# Antibody substitutions at an interface with MtrB

The target is the transcription attenuation protein MtrB from Bacillus subtilis.

Target sequence: MNQKHSSDFVVIKAVEDGVNVIGLTRGTDTKFHHSEKLDKGEVIIAQFTEHTSAIKVRGEALIQTAYGEMKSEKK

Starting antibody Fv, with heavy (H:) and light (L:) chains each numbered sequentially: VH: QVQLVQSGAEVKKPGASVKVSCKAFGYTFTRYDIHWVRQAPGQGLEWVGWILPDSGGTNYAQKFQGRVTMTRDTSISTAYMELSRLRSDDTAVYYCARVPRKGLELDIWGQGTMVTVSS VL: DIQMTQSPSSVSASVGDRVTIACRASESTLDLLNWYQQRPGKAPQLLIYAADNLHSGVPSRFSGSGSGTDFTLTINSLQPEDFATYYCQQASPYSGTFGGGTKLEIK

Structure prediction before any mutation:
Amino acid sequence: MNQKHSSDFVVIKAVEDGVNVIGLTRGTDTKFHHSEKLDKGEVIIAQFTEHTSAIKVRGEALIQTAYGEMKSEKK
Amino acid sequence: QVQLVQSGAEVKKPGASVKVSCKAFGYTFTRYDIHWVRQAPGQGLEWVGWILPDSGGTNYAQKFQGRVTMTRDTSISTAYMELSRLRSDDTAVYYCARVPRKGLELDIWGQGTMVTVSS
Amino acid sequence: DIQMTQSPSSVSASVGDRVTIACRASESTLDLLNWYQQRPGKAPQLLIYAADNLHSGVPSRFSGSGSGTDFTLTINSLQPEDFATYYCQQASPYSGTFGGGTKLEIK
């Protein structure tokens, strides 16, 4: 079996400049842990961790997950 | 100036384990992923897996599940790949390679470590 | 896992020739397709990343094209140092997969 289940991360490829990828702690006290700016064509692995329970994408990006691909909203 | 320097060649018997090291120079180790790729003599490239040095998170090719462990020591900017229960078809050159922060390309490769498994 | 089919497996060519190498992915790749050159006895070196981006320091006679599942590496005006093996790679972090390689030999 895969170590660290494949659902523990997503791949994000920016389709426009200025896409922000933001890792969030879930709960009543949501706060930012990590923020990355991607310009068009850049790609990052966004990992879910003990401190990052949600990933928010601001801007148009293609997102690959273990279950398929999706697209985020344009800014 | 950016480079990955791997440990030296290893000769092992079937059933043994090998641990290959990959030391990073000239960049911030925790900001780039490390992939491991092997190449049997006369054969093509085969992806083994990756480690995210900042978190220690790993992902392995299914062929190696249960036999490979990738670790790192951030204090010395070094990644490791350990392969257990070696068999003759594990004979290969093992490469580490770096992936840039905002990409998925293997832009810097180590020199390779020959691992020979012989009875 | 994504399967990568690379063709041809070998090609004989002369200095000055134009050579085209194809790579097909079994599934769409977000165009995260990379090309590597490996000279005998050496580690692979990155040539092209994300389908059509030339890596820094790579001569302009190399180019990449394609999208979706079909990708091409083109080498214009072959030089003696270009006789090597070329690999494509689908760079999915879920299961990175290399093509089988194309050996470019001097005719």
């Amino acid at each position: 079996m895969n170590q660290k289940h494949s659902s523990d991360f997503v791949v994000i490829k920016a389709v426009e400049d200025g896409v922000n990828v933001i890792g969030l702690t879930r709960g009543t006290d949501t706060k930012f842990h990590h923020s990355e700016k991607l310009d068009k064509g850049e790609v990052i692995i966004a990992q879910f961790t003990e401190h990052t329970s949600a990933i928010k994408v601001r801007g148009e990006a293609l997102i690959q997950t273990a279950y398929g691909e999706m697209k985020s909203e344009k800014k | 100036q950016v480079q990955l320097v791997q440990s030296g060649a290893e000769v092992k018997k079937p059933g043994a384990s090998v641990k290959v090291s990959c030391k990073a120079f000239g960049y911030t180790f925790t900001r780039y992923d490390i992939h491991w790729v092997r190449q049997a003599p006369g054969q093509g490239l085969e992806w083994v897996g990756w480690i995210l040095p900042d978190s220690g998170g790993t992902n392995y090719a299914q062929k190696f599940q249960g036999r490979v462990t990738m670790t790192r020591d951030t204090s010395i900017s070094t990644a490791y790949m350990e392969l257990s229960r070696l068999r003759s078809d594990d004979t290969a050159v093992y490469y580490c390679a770096r992936v840039p922060r905002k990409g998925l390309e293997l832009d810097i490769w180590g020199q390779g470590t020959m691992v020979t498994v012989s009875s | 896992d994504i399967q990568m089919t690379q063709s041809p497996s070998s090609v004989s060519a002369s200095v000055g020739d134009r050579v085209t190498i194809a790579c097909r992915a079994s599934e769409s790749t977000l165009d995260l397709l990379n090309w590597y050159q490996q000279r005998p006895g050496k580690a692979p070196q990155l040539l092209i990343y994300a389908a059509d981006n030339l890596h820094s320091g790579v001569p302009s006679r190399f180019s990449g094209s394609g999208s979706g599942t079909d990708f091409t590496l083109t080498i214009n005006s072959l030089q003696p140092e270009d006789f090597a093996t070329y690999y494509c790679q689908q760079a999915s972090p879920y299961s990175g997969t290399f093509g089988g390689g194309t050996k470019l030999e001097i005719k």

All structures and effects described here are computational predictions, and none has been confirmed by experiment.

## CDR-H3 and the surrounding loops

What happens with H:D54N + L:L30F, in CDR-H2 and CDR-L1? The pair underperforms the starting design in silico. H:D54 has no stable contact with MtrB, whereas L:L30 rests against target residues L62, Q64 and E69 and hydrogen-bonds to K13 through its backbone (target residues carry no prefix). A rigid ring may fit there less well than leucine, but the variant cannot be placed reliably and neither substitution is tested alone. The starting sequence remains the working design.

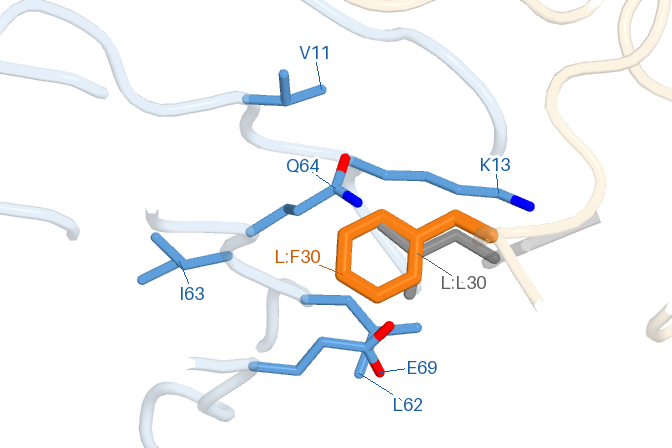
L:L30F is shown with target V11, K13, L62, Q64 and E69, with the old side chain gray, the new one orange and the target residues blue. Dashes in these pictures mark polar contacts in a single prediction; only those that persist from model to model count as bonds in the text.

Does removing a CDR-H3 side chain with H:K102G matter? The substitution is predicted to be neutral and is not kept. H:K102 hydrogen-bonds to the backbone of K37, lies against L38 and E42, and pairs backbone to backbone with V43. Glycine could in principle preserve that last bond, so the lysine side chain may be dispensable, although the variant's pose is too uncertain to confirm this.

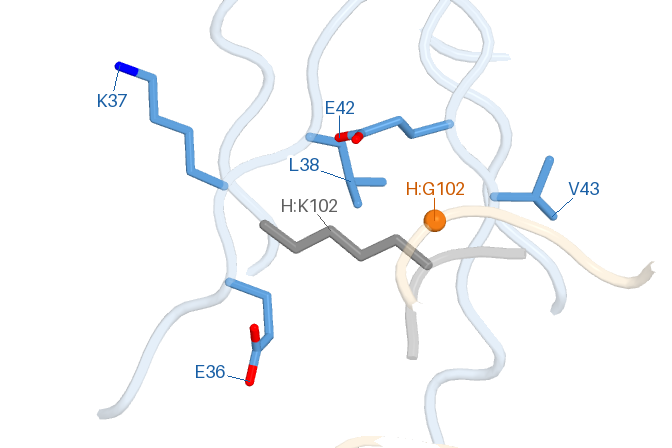
H:K102G is shown with target E36, K37, L38, E42 and V43.

How does H:K102L + L:S92A + L:P93W fare, changing CDR-H3 and CDR-L3 together? It ranks worse than the working design. L:S92 only grazes Q64, but L:P93 sits on a hydrophobic patch formed by F9, V11 and I45. Tryptophan may be too large for that site, and leucine cannot make the side-chain hydrogen bond of H:K102. Without a dependable pose, both explanations are tentative.

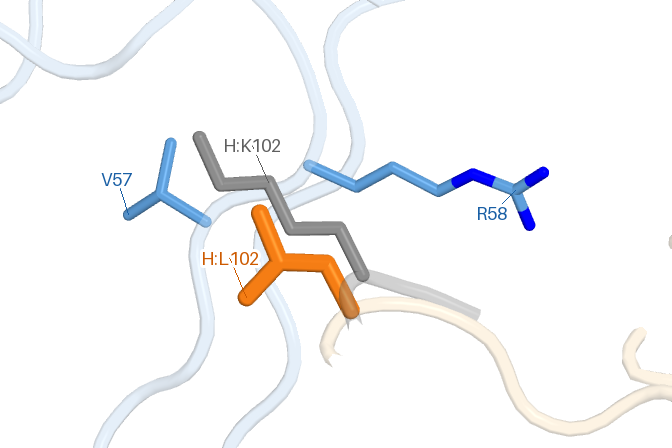
H:K102L is shown with target V57 and R58, with the old binder overlaid on the new pose.

What about H:K102Y + L:P93I? This pair is predicted to impair binding, and again the model settles on no clear arrangement. Isoleucine is hydrophobic enough for F9, V11 and I45, but it lacks the ring by which proline restrains a loop. The cost could come from that freedom or from putting tyrosine where lysine meets K37, L38 and E42.

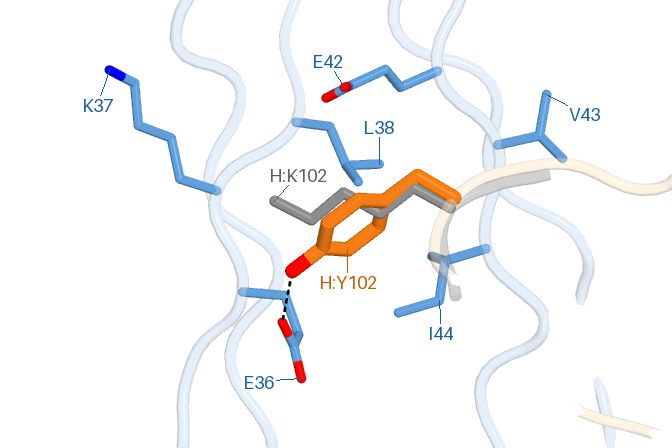
H:K102Y appears beside target E36, K37, L38, E42, V43 and I44.

What follows from H:L52I + H:R101H + L:S92N? The modelled interaction gets stronger, and this becomes the working design. In CDR-H3, the salt bridge from H:R101 to E36 gives way to a histidine that both hydrogen-bonds to E36 and rests against it. H:I52 keeps the CDR-H2 contact with Q47, L:N92 still only brushes Q64, and H:K102 loses its backbone bond to V43. The compact histidine is a plausible source of the gain, but this round cannot separate the substitutions.

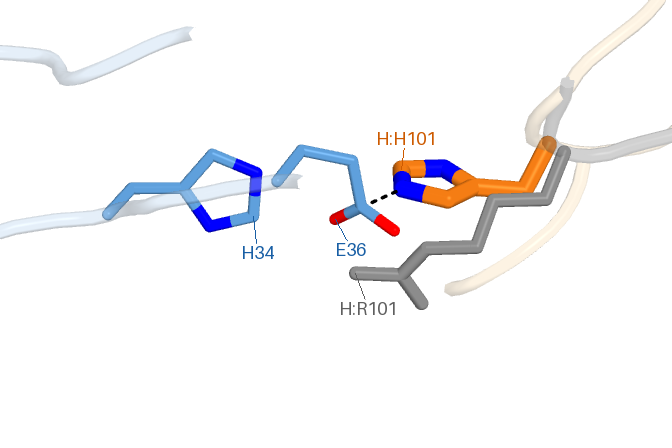
H:R101H is shown with target H34 and E36.

## The rim of the interface

How does the design respond to H:N59I + L:N92K? The combination is predicted to be deleterious. In CDR-H2, H:N59 lies against F9, whereas isoleucine meets Q3 near the target's N-terminus, and L:K92 finds no lasting partner. The antibody shifts, taking H:W50 off F9 and I45 and H:I52 off Q47. Added contacts, including the restored backbone bond to V43, apparently do not repay that lost packing.

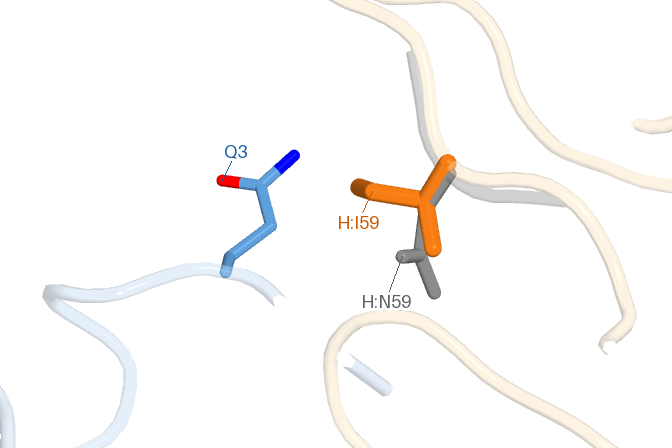
H:N59I is shown with target Q3, with the old binder overlaid on the new pose.

What is the effect of H:L106M + L:H55K, in CDR-H3 and CDR-L2? The variant outperforms the working design in silico, and both substitutions are carried forward. Neither position holds a contact with MtrB before or after. Elsewhere, H:I52 reaches I45, L:L30 settles against K13 and H:K102 regains its backbone bond to V43, while H:H101 stops packing against E36. The benefit seems indirect, perhaps through how the loops are seated.

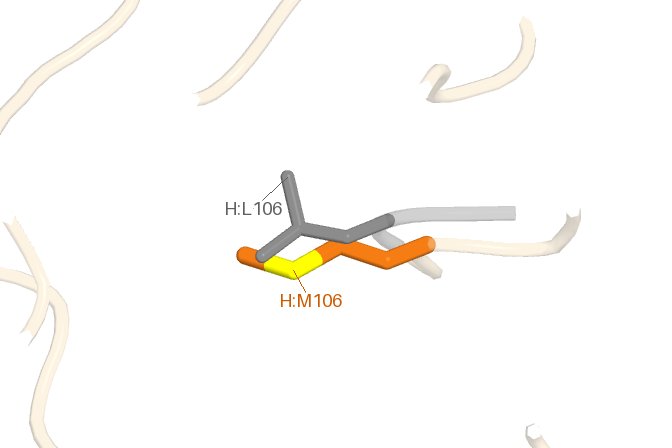
H:L106M is shown with no target residue near enough to draw.

## Around the target strand from E42 to Q47

What does H:K102Y do by itself? The modelled interaction gets weaker. Tyrosine keeps the contacts with L38, E42 and V43, adds I44, and both touches and hydrogen-bonds to E36. However, the bond to the K37 backbone disappears, as does the packing of H:I52 on I45, L:L30 on K13 and L:Y94 on V11. The ring may gain its local contacts at the expense of the wider fit.

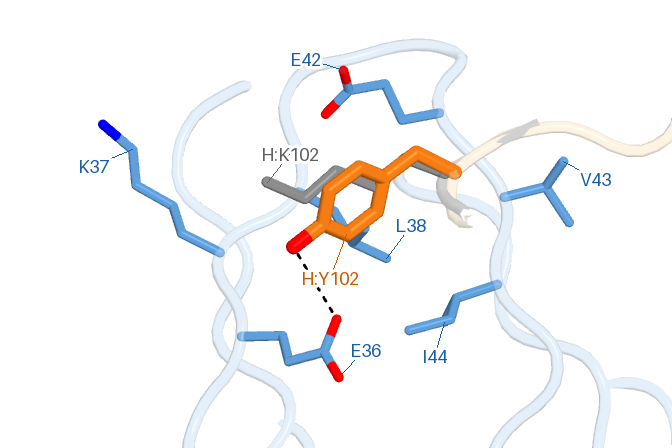
H:K102Y is drawn among target E36, K37, L38, E42, V43 and I44.

Where does H:G103M + H:L104V + L:P93F rank? It ranks worse and is set aside. H:G103 pairs with the backbone of V43, but methionine makes only glancing contact there. The shorter H:V104 keeps V43 and loses I45, while L:F93 covers the same patch as proline. Glycine may permit a backbone shape needed for pairing with the strand, though its role is not isolated, and a new salt bridge from H:K102 to E36 does not rescue the variant.

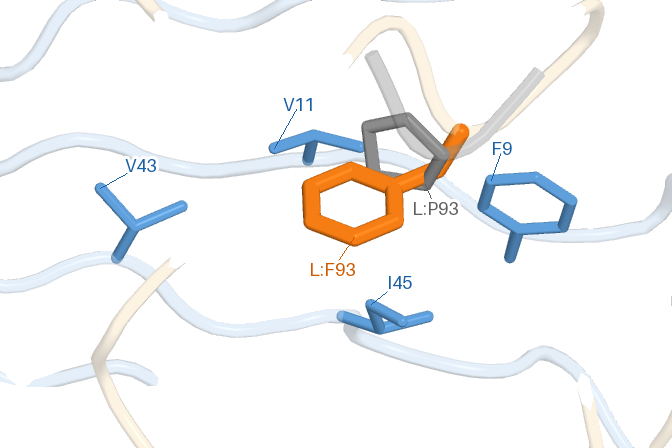
L:P93F is shown with target F9, V11, V43 and I45.

Does H:T58H + H:L104Y change the prediction? It ranks about the same, so the working design stands. Unlike threonine, H:H58 engages the target's N-terminal segment, touching S6 and hydrogen-bonding with H5 and S7. H:Y104 keeps V43 but not I45, H:H101 moves its hydrogen bond from E36 to H34, and L:P93 leaves F9. Gains and losses may cancel, or contacts with a probably flexible terminus may be worth little.

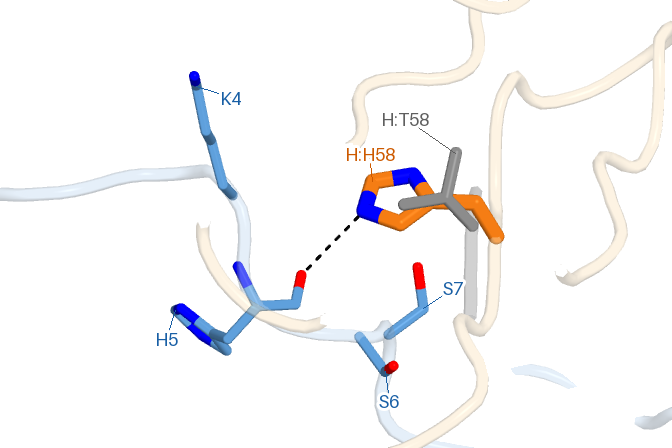
H:T58H is shown with target K4, H5, S6 and S7.

How does H:I52Y + L:N92S compare? It underperforms in silico. H:I52 nestles against I45 and Q47, whereas tyrosine loses I45 and scarcely reaches Q47. L:S92 gains a hydrogen bond to Q64, and L:L30 no longer packs against K13. A reasonable inference is that the site at H:52 suits a compact aliphatic side chain better than a long aromatic one.

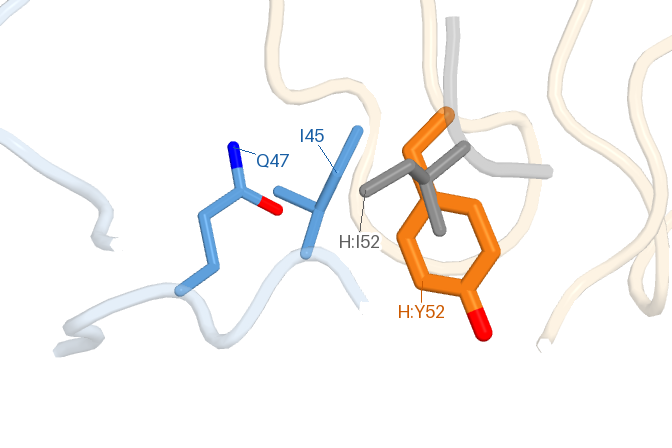
H:I52Y is shown with target I45 and Q47.

What comes of the adjacent CDR-H3 substitutions H:L104I + H:E105A? They are predicted to improve binding slightly, and both enter the working design. H:I104 keeps V43 but loses I45, and neither glutamate nor alanine at H:105 holds a target contact. Packing of L:L30 on K13 and L:P93 on F9 is also lost. The contacts do not explain this small gain.

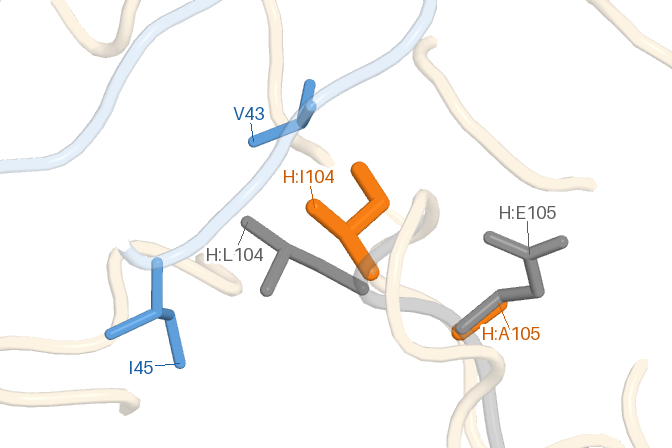
H:L104I + H:E105A is shown with target V43 and I45.

What happens with H:K102E + L:Y94M? The modelled interaction gets far weaker, with no trustworthy pose. In CDR-L3, L:Y94 lies among F9, V11, Q64, T65 and A66 and hydrogen-bonds to the backbones of F9, Q64 and A66. Methionine offers neither its ring nor its hydroxyl. Glutamate at H:102 would also bring negative charge near E42, so either substitution could contribute.

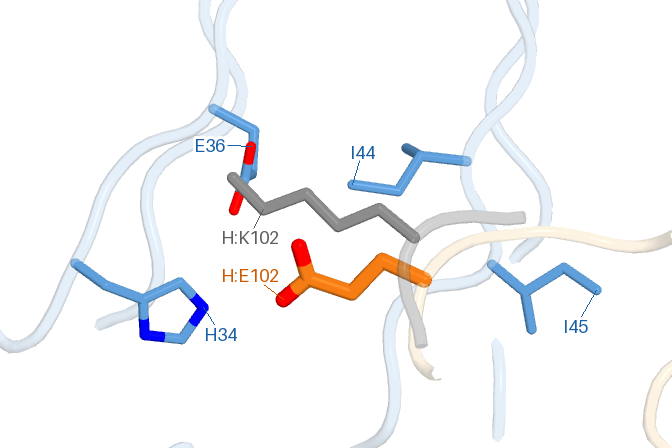
H:K102E is shown with target H34, E36, I44 and I45, with the old binder overlaid on the new pose.

Does restoring the original leucine with H:I52L make a difference? The reversal is predicted to be neutral, and isoleucine stays. Leucine covers I45 and Q47 just as its isomer does. The two appear interchangeable here, which suggests that the earlier gain from H:L52I + H:R101H + L:S92N owes little to this position.

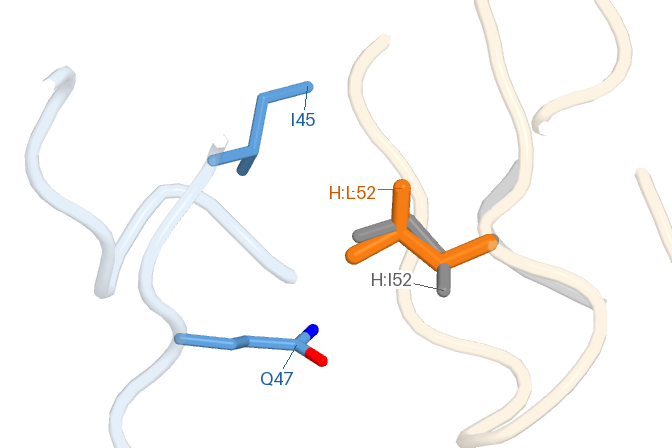
H:I52L is shown with target I45 and Q47.

## CDR-L3 and the surface around F9 and Q64

How does L:G96S fare? It is predicted to be beneficial and joins the working design. Neither glycine nor serine has a persistent target contact, and L:L30 loses its packing against L62. The gain belongs to this substitution alone, yet no direct contact accounts for it. Serine allows fewer backbone shapes than glycine and may steady the loop that carries L:P93 and L:Y94.

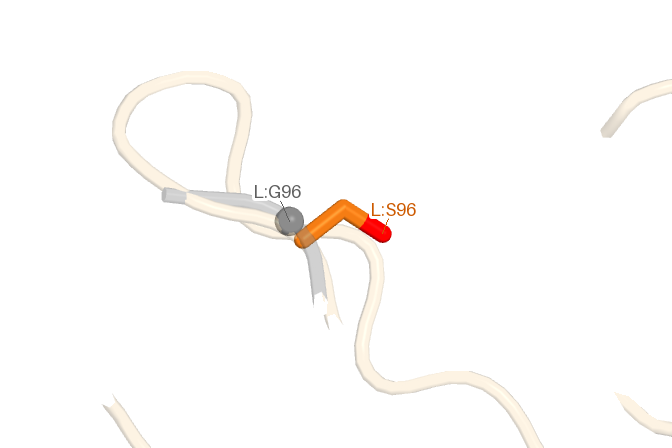
L:G96S is shown with no target residue within drawing distance.

What is the effect of H:G57L + L:P93L + L:Y94L? The variant ranks far worse. H:G57 only skims Q47, but L:P93 rests on V11 and I45, and L:Y94 combines broad packing with hydrogen bonds to the target backbone. The new pose is unresolved, though leucine cannot supply proline's rigidity or tyrosine's hydroxyl. This second large drop involving L:Y94 suggests that the tyrosine is an anchor, even though other substitutions accompany its loss each time.

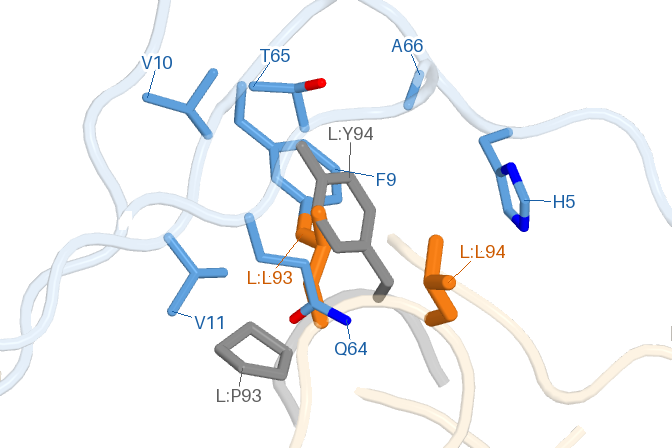
L:P93L + L:Y94L is shown with target H5, F9, V10, V11, Q64, T65 and A66.

What does L:N92T do? It performs on a par with the working design in silico and is not adopted. By this round L:N92 hydrogen-bonds to Q64, which threonine only brushes, while CDR-H2 picks up contacts with N2 and K4. The bond to Q64 seems either minor or readily offset.

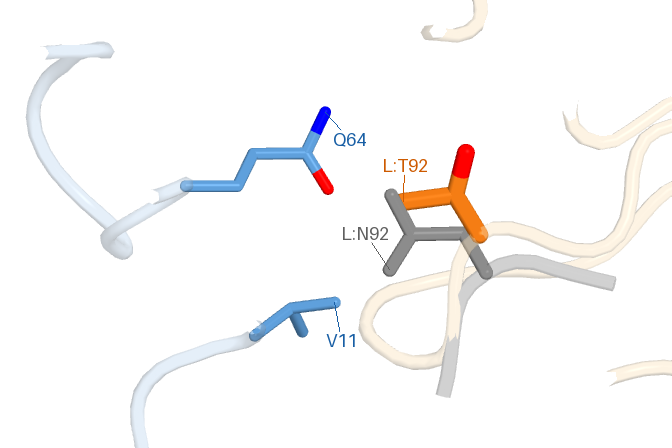
L:N92T is shown with target V11 and Q64.

## CDR-H3 near E36

How does H:N59M + H:H101Y + H:K102M compare? It is predicted to impair binding severely. The antibody takes a different pose, in which H:M59 meets K4 instead of F9 and H:Y101 lies against R26, H34 and E36, hydrogen-bonding to H34. H:M102 moves to L24, R26 and I44, and its backbone pairs with I45 instead of V43. CDR-H3 thus sits at another point along the strand, apparently a poorer fit despite the new contacts.

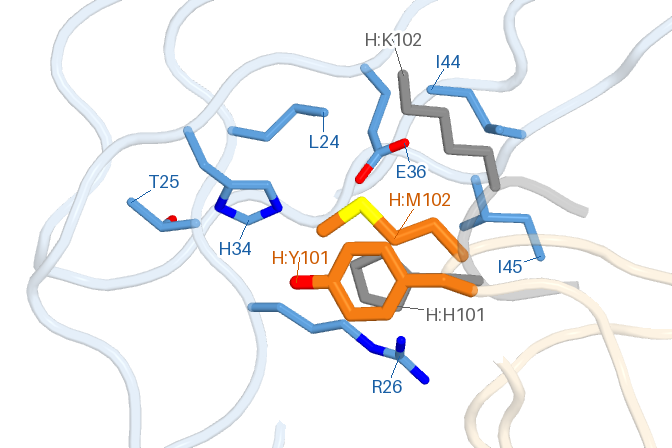
H:H101Y + H:K102M is shown with target L24, R26, H34, E36, I44 and I45, with the old binder overlaid on the new pose.

What happens when H:H101R brings back the original arginine? The reversal underperforms in silico, so histidine stays. H:H101 now only grazes E36, V43 and I44. Arginine makes similarly faint contact with V43, I44 and I45 and does not recover its salt bridge to E36. This supports a share for histidine in the earlier gain, although such light contacts do not reveal why.

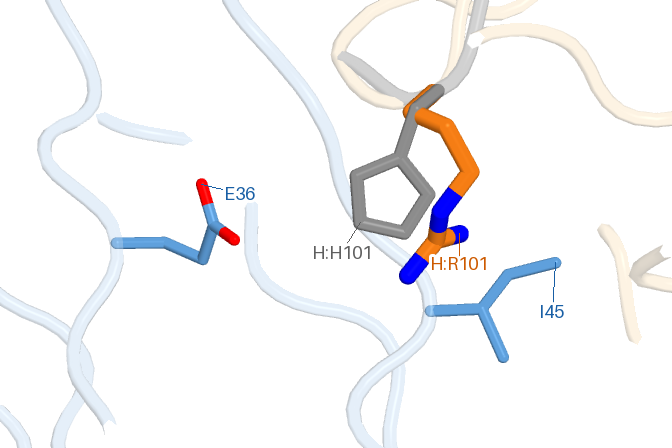
H:H101R is shown with target E36 and I45.

## The interface as a whole

The best design carries H:L52I + H:R101H + H:L104I + H:E105A + H:L106M + L:H55K + L:S92N + L:G96S. It ranks far better than the start, and its interface is predicted with moderate confidence.

Final sequence: VH: QVQLVQSGAEVKKPGASVKVSCKAFGYTFTRYDIHWVRQAPGQGLEWVGWIIPDSGGTNYAQKFQGRVTMTRDTSISTAYMELSRLRSDDTAVYYCARVPHKGIAMDIWGQGTMVTVSS VL: DIQMTQSPSSVSASVGDRVTIACRASESTLDLLNWYQQRPGKAPQLLIYAADNLKSGVPSRFSGSGSGTDFTLTINSLQPEDFATYYCQQANPYSSTFGGGTKLEIK

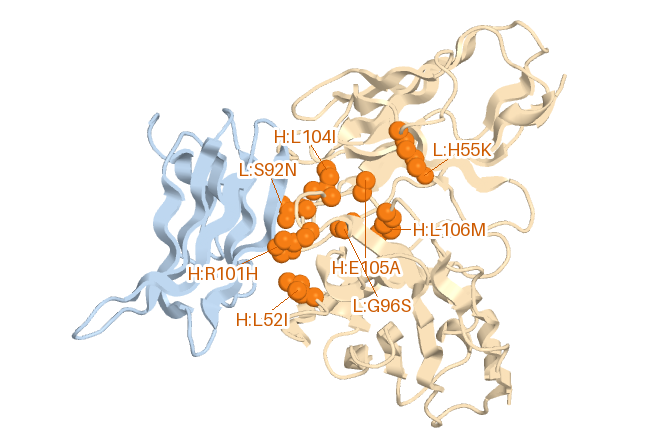
The whole final complex is shown with the target pale blue, the binder pale orange and the side chains that differ from the start as orange spheres.

The predictions favor a binder that pairs CDR-H3 with the target backbone at V43 and covers the hydrophobic surface of F9, V11 and I45. H:K102 and H:G103 provide the pairing. Glycine appears tolerated at H:102, whereas tyrosine is disfavored. Histidine is preferred over arginine at H:101, and a hydrophobic side chain at H:104 rests on V43.

In CDR-L3, the modelled interface favors proline at L:93 and tyrosine at L:94, whose ring and hydroxyl suit the site between F9 and Q64 to A66, though the evidence for both comes from combined substitutions. Asparagine or threonine serves at L:92, and L:L30 adds a backbone bond to K13. In CDR-H2, isoleucine or leucine at H:52 fits against I45 and Q47, supported by H:W50 and H:N59 on F9 and a hydrogen bond from H:S55 to Q47.

Positions without direct contacts, such as L:96, can also improve predicted binding. The predictions argue against replacing L:Y94, enlarging L:P93 or H:G103, and trading central packing for contacts with the target's N-terminus.